# A nanobody interface on a fungal DUF427 protein

A tyrosine on a strand, followed directly by a cysteine and a proline, marked the site on this target, a DUF427 domain-containing protein from Pezizomycotina. All structures here were computed rather than measured, so every effect on binding is a prediction.

Target sequence: MGKPVVPRTGHATARINGTVVAEATAWRETEGNVYFPPESVKKEYFRGTEQSTYCPWKGDASYYSIDVDGAKYENAAWYYKEPLEGAVDLRDHVAFYKNKVEITVE

Starting nanobody: QVQLQESGGGLVQAGGSLRLSCTTSGFTFSDYTISWFRQAPGEEREFVGRIVILNGSTRYADSVKGRFTISRDNAKNTFYLQMNSLKTEDTAVYYCAANRYHDPENYWGQGTQVTVSS

Each step mutated the working design, the best nanobody up to that point, and was judged against it.

## CDR1 and CDR2 along the target's Ser52 to Asp60 segment

Step 1 put isoleucine in place of Thr33 in CDR1 and phenylalanine in place of Leu54 in CDR2, and came out behind in the prediction. Threonine had rested against target Thr53, whereas isoleucine met Tyr54 in a shifted pose. The phenylalanine lost leucine's contact with target Pro56 and found no lasting partner, so its extra hydrophobic surface apparently went unused.

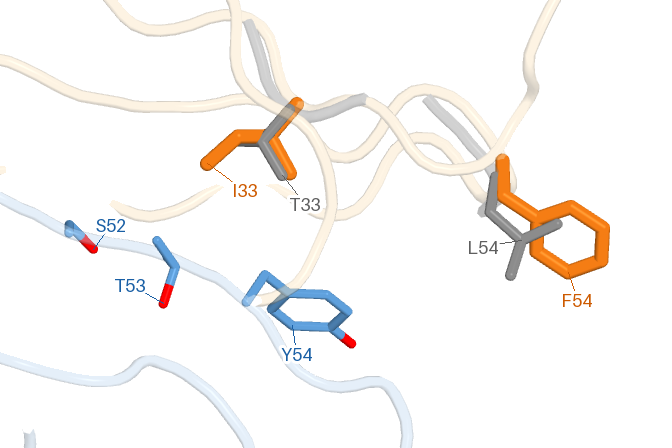
Isoleucine in place of Thr33 and phenylalanine in place of Leu54 near target Ser52, Thr53 and Tyr54, with old side chains gray (overlaid on the new pose), new ones orange and target residues blue. These views use one predicted model apiece and draw its polar contacts as dashes; the text counts only contacts that most of the models share.

With tyrosine in place of Arg50 in CDR2, step 2, the modelled interface deteriorated sharply. The arginine had hydrogen-bonded to target Ser52 and formed a salt bridge with Asp60, which a neutral ring cannot do. The variant could not be placed reliably on the target.

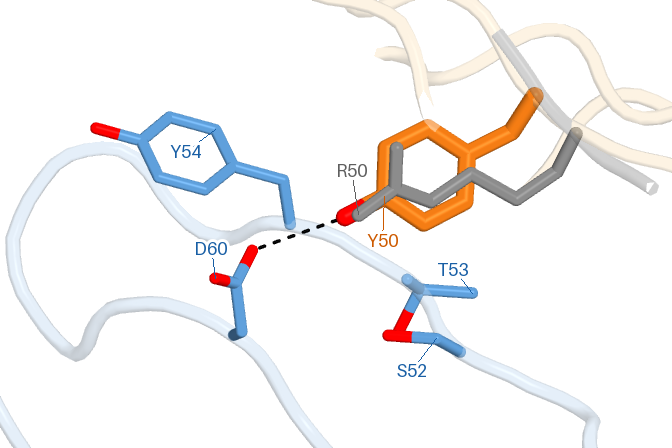
Tyrosine in place of Arg50, with target Ser52, Thr53, Tyr54 and Asp60.

Step 3 combined threonine in place of Arg50 with asparagine in place of Pro104 in CDR3, and fell far behind in the prediction. It removed the charge facing target Asp60 and loosened a backbone that had hydrogen-bonded to target Asn99. No dependable pose emerged, and the mutations' effects could not be separated.

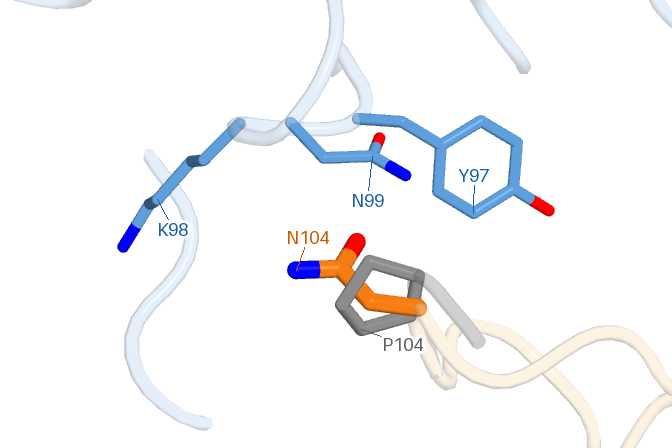
Asparagine in place of Pro104, overlaid on the earlier pose beside target Tyr97, Lys98 and Asn99.

Glutamine in place of Arg50, step 4, came out behind in the prediction. Shorter and uncharged, it only grazed target Glu50 and Ser52, without arginine's hydrogen bonds or salt bridge. Polarity alone seemed insufficient here, and the starting nanobody remained the working design.

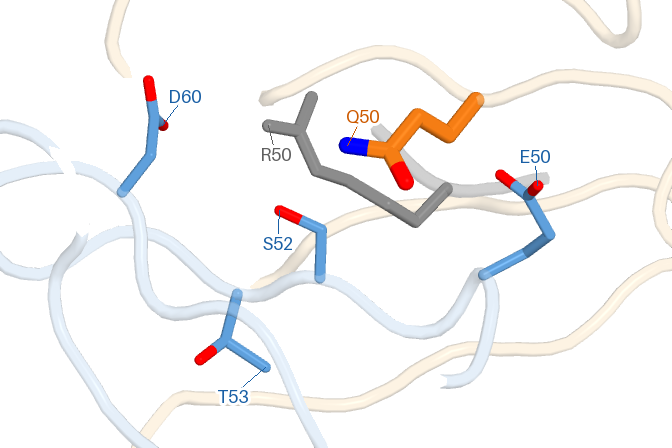
Glutamine in place of Arg50, with target Glu50, Ser52, Thr53 and Asp60.

## CDR3 beside the target's Asn33, Trp78 and Tyr97

Step 5 introduced asparagine in place of both Arg100 and His102 in CDR3, and the modelled interface improved. Position 100 had no persistent partner before or after. Histidine had merely brushed target Glu31, Asn33, Trp78 and Tyr97, while the smaller Asn102 lay against Glu31 and hydrogen-bonded through its backbone to Asn33. The pose shifted, bringing binder Arg50 and Asn99 into contact with target Tyr54. A closer fit at 102 was a plausible cause, though neither mutation was tested alone. Both were carried forward.

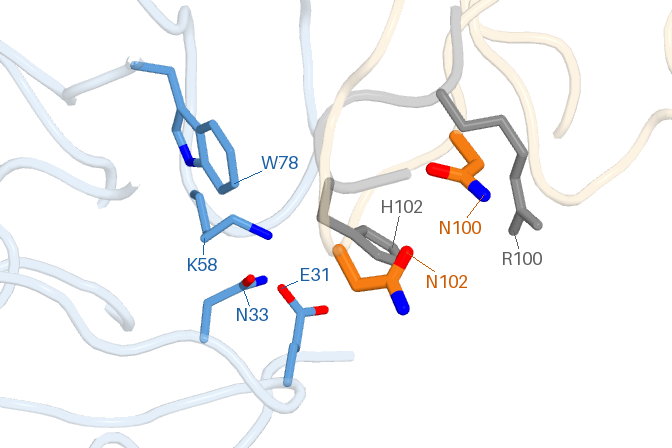
Asparagine in place of Arg100 and His102, with target Glu31, Asn33, Lys58 and Trp78.

Serine in place of the neighbouring Asp103, step 6, came out ahead in the prediction and was kept. Aspartate had skimmed target Asn33, Trp78 and Tyr97, whereas serine hydrogen-bonded to Asn33. A small, neutral hydroxyl probably suited these partly aromatic surroundings better than a carboxylate, which is costly to strip of water. Binder Thr33 also reached target Tyr54, although binder Pro104 lost a backbone hydrogen bond to target Tyr63.

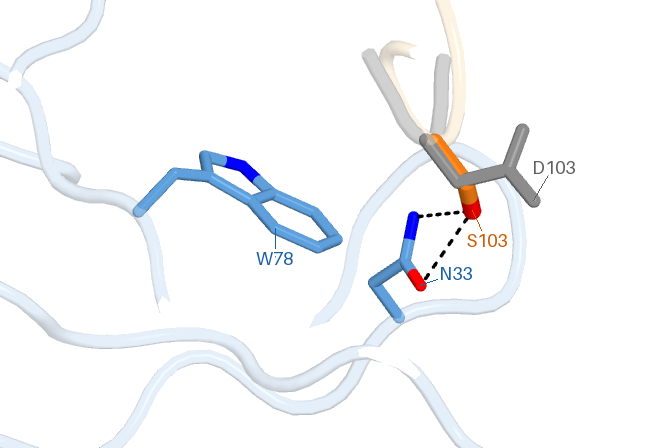
Serine in place of Asp103, with target Asn33 and Trp78.

In step 7, CDR3 received serine in place of Asn99 and leucine in place of Pro104, and the modelled interface deteriorated badly. Asparagine had hydrogen-bonded to the backbone of target Tyr54, and proline had sat against target Thr53 and Trp78. In the altered pose, serine only grazed target Thr53 and leucine only grazed Tyr97. Either loss could have mattered.

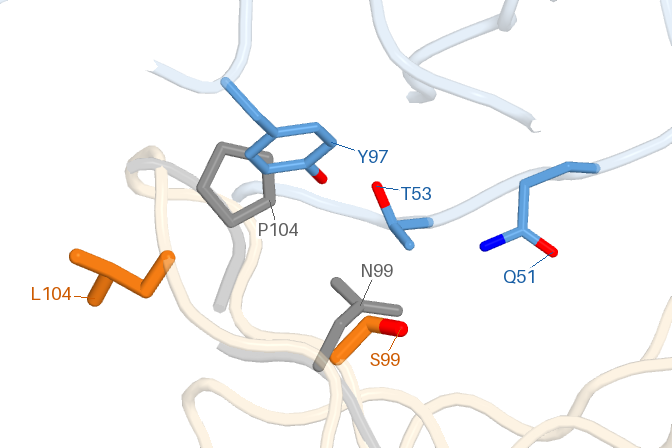
Serine in place of Asn99 and leucine in place of Pro104 near target Gln51, Thr53 and Tyr97, with the old binder overlaid on the new pose.

Step 8 paired lysine in place of Ser30 in CDR1 with tyrosine in place of Glu105 in CDR3, and came out ahead in the prediction. Their own contacts did not explain this: position 30 still lacked a steady partner, and 105 still only brushed target Tyr97. The benefit may have been indirect, since binder Ser103 settled against target Trp78, Pro104 regained its bond to target Tyr63, and Asn106 bonded to the backbone of target Ser52. Both mutations entered the working design.

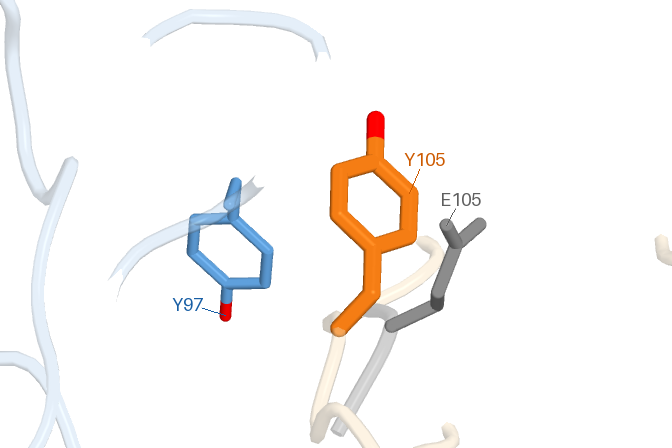
Tyrosine in place of Glu105, with target Tyr97.

## CDR3 and CDR2 around the target's Tyr54

Arginine in place of Tyr101 in CDR3, step 9, finished far behind in the prediction. The tyrosine had lain across target Tyr54, Cys55 and Pro56, with its backbone bonded to Lys58. Arginine kept only Cys55 of these and formed a salt bridge with target Glu31 as the pose moved. The new charge pair apparently could not replace a broad ring on this largely nonpolar patch.

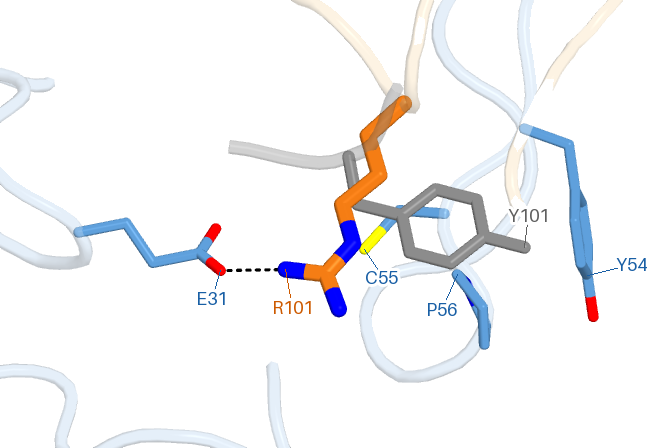
Arginine in place of Tyr101, with target Glu31, Tyr54, Cys55 and Pro56.

Step 10 put serine in place of Arg50 and lysine in place of Arg59, both in CDR2, and the modelled interface deteriorated severely. By then Arg50 leaned on target Tyr54, while Arg59 supplied the salt bridge to target Asp60. The variant's placement was uncertain. Losing Arg50 was a likely cause given the earlier steps, but the lysine could have contributed.

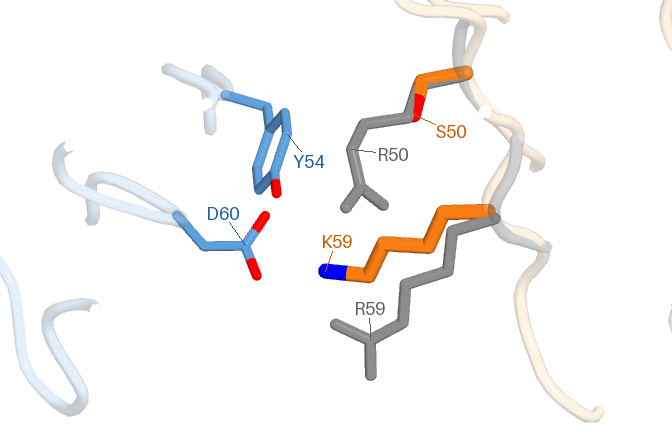
Serine in place of Arg50 and lysine in place of Arg59, overlaid on the earlier pose beside target Tyr54 and Asp60.

## CDR3 between the target's Glu31, Thr53 and Trp78

Step 11 tested leucine in place of Pro104 alone, and it came out far behind in the prediction. Proline had fitted against target Thr53 and Trp78, with backbone hydrogen bonds to Tyr63 and Tyr97. Leucine instead lay against target Tyr97 and Lys100 in a displaced pose, suggesting that hydrophobicity could not substitute for proline's compact, rigid ring.

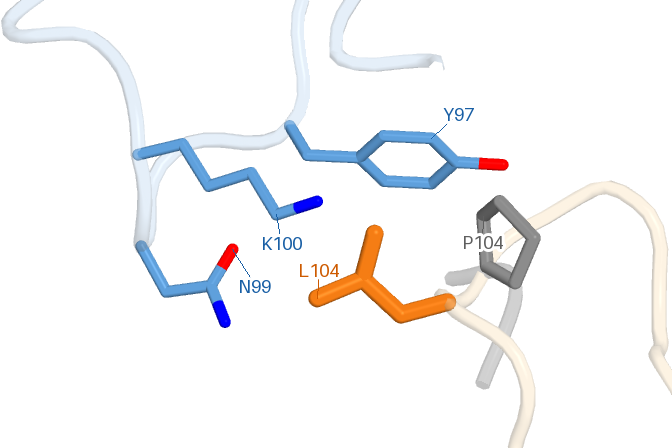
Leucine in place of Pro104 near target Tyr97, Asn99 and Lys100, with the old binder overlaid on the new pose.

With proline in place of Asn102 and glutamine in place of Asn106, step 12, the modelled interface deteriorated greatly. Position 102 lost its backbone bond to target Asn33, perhaps because proline lacks an amide hydrogen and constrains the chain. The longer glutamine lost asparagine's hydrogen bonds to target Gln51 and Ser52. The pose moved, and neither mutation could be singled out.

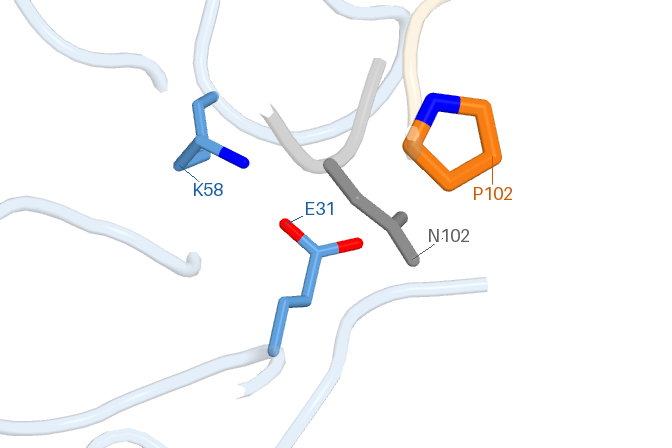
Proline in place of Asn102, with target Glu31 and Lys58.

Serine in place of Pro104, step 13, fell far behind in the prediction. The nanobody shifted, leaving serine against only target Tyr97. A small polar residue had thus fared like leucine, again pointing to proline's shape and backbone restraint.

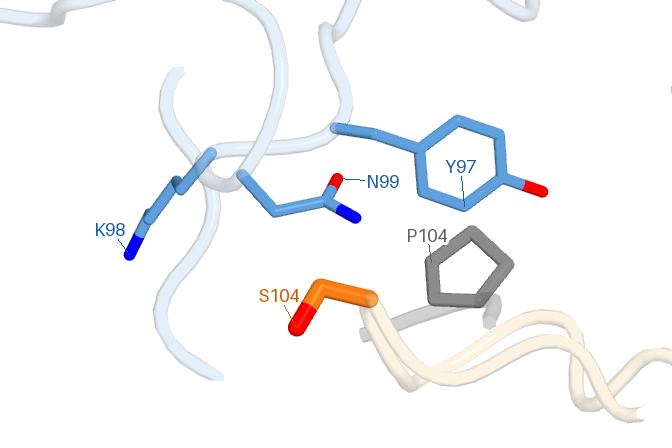
Serine in place of Pro104 near target Tyr97, Lys98 and Asn99, with the old binder overlaid on the new pose.

Threonine in place of Asn102, step 14, came out about level in the prediction and was not adopted. It preserved the contact with target Glu31 and the bond to Asn33. Because that bond used the binder's backbone, the asparagine side chain seemed replaceable.

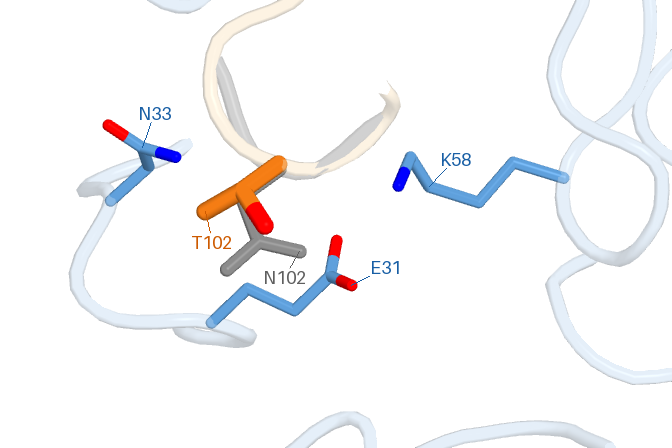
Threonine in place of Asn102, with target Glu31, Asn33 and Lys58.

Step 15 brought threonine in place of Asn99 and tyrosine in place of Pro104, and the modelled interface deteriorated steeply. Threonine lost the bond to the backbone of target Tyr54, while tyrosine met only target Tyr97 in a changed pose. This resembled the other replacements of Pro104, leaving the cost at 99 unknown.

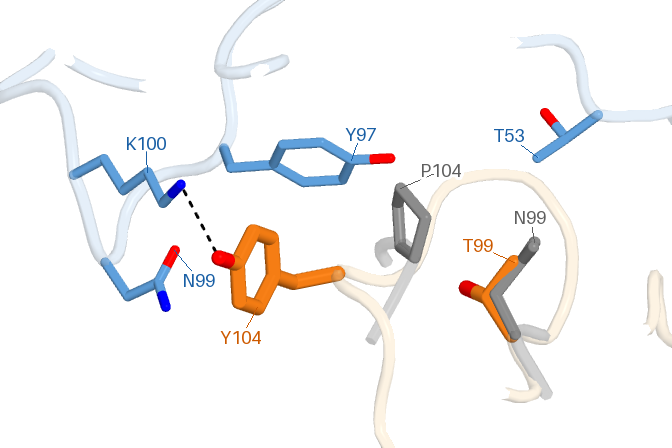
Threonine in place of Asn99 and tyrosine in place of Pro104 near target Thr53, Tyr97, Asn99 and Lys100, with the old binder overlaid on the new pose.

Valine in place of Tyr101 with threonine in place of Asn102, step 16, ended far behind in the prediction. Valine touched target Cys55 but not Tyr54 or Pro56, the pose slid, and position 102 lost its bond to target Asn33. Since threonine alone had been neutral, the missing ring was the likelier cause.

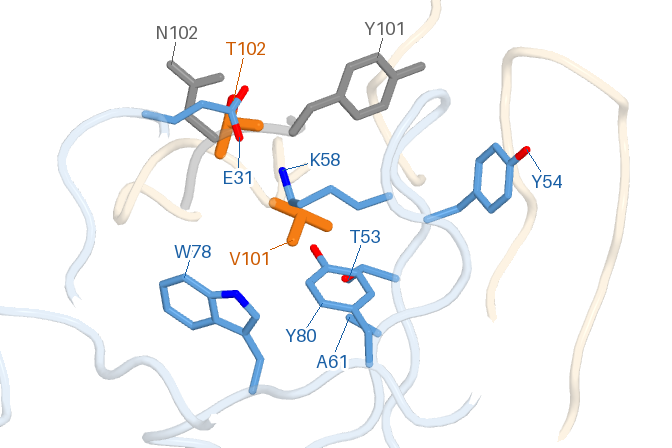
Valine in place of Tyr101 and threonine in place of Asn102, with target residues including Glu31, Tyr54, Lys58 and Trp78.

Step 17 combined threonine in place of Asn102 with tyrosine in place of Ser103, and came out behind in the prediction. Threonine kept asparagine's contacts and added a hydrogen bond to target Glu31. Tyrosine reached target Trp78, Tyr97 and the backbone of Lys98, but gave up serine's bond to target Asn33. That loss, or the added bulk, probably outweighed the new contacts.

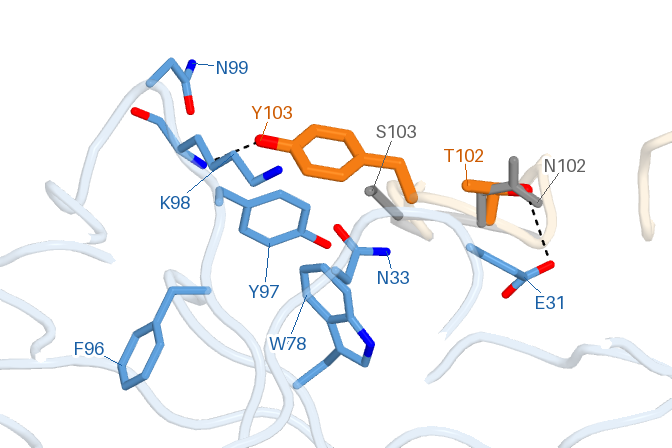
Threonine in place of Asn102 and tyrosine in place of Ser103, with target residues including Glu31, Asn33, Trp78, Tyr97 and Lys98.

## The whole interface

The working design from step 8 was the best overall, far ahead of the start in the prediction and with a confidently modelled interface. It carried Lys30, Asn100, Asn102, Ser103 and Tyr105.

Final nanobody: QVQLQESGGGLVQAGGSLRLSCTTSGFTFKDYTISWFRQAPGEEREFVGRIVILNGSTRYADSVKGRFTISRDNAKNTFYLQMNSLKTEDTAVYYCAANNYNSPYNYWGQGTQVTVSS

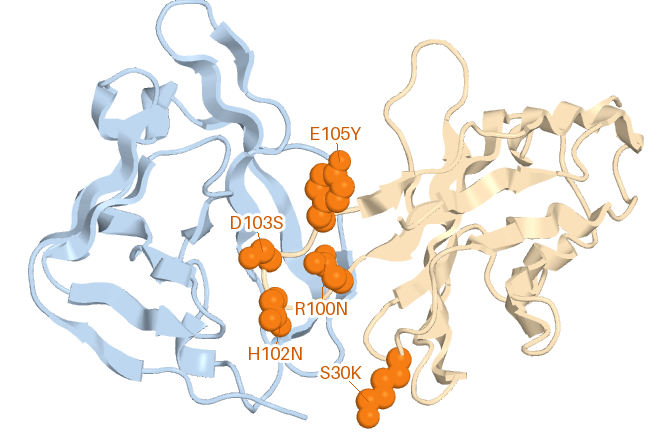
The final complex, with the target pale blue, the binder pale orange and side chains that differ from the start as orange spheres.

The predictions favored a binder that gathered around target Tyr54 and fitted CDR3 closely against target Asn33 and Trp78. The clearest preferences were the aromatic Tyr101, the rigid Pro104 and the long, positively charged Arg50. A small hydroxyl suited position 103, and either asparagine or threonine suited 102. Binder Asn99 and Asn106 bonded to the target's backbone and Arg59 paired with target Asp60, although none was mutated alone.

The predictions disfavored every tested replacement of Arg50, Tyr101 or Pro104. They also went against the variants carrying larger hydrophobic residues at 33 and 54, proline at 102 with glutamine at 106, or a bulky ring at 103.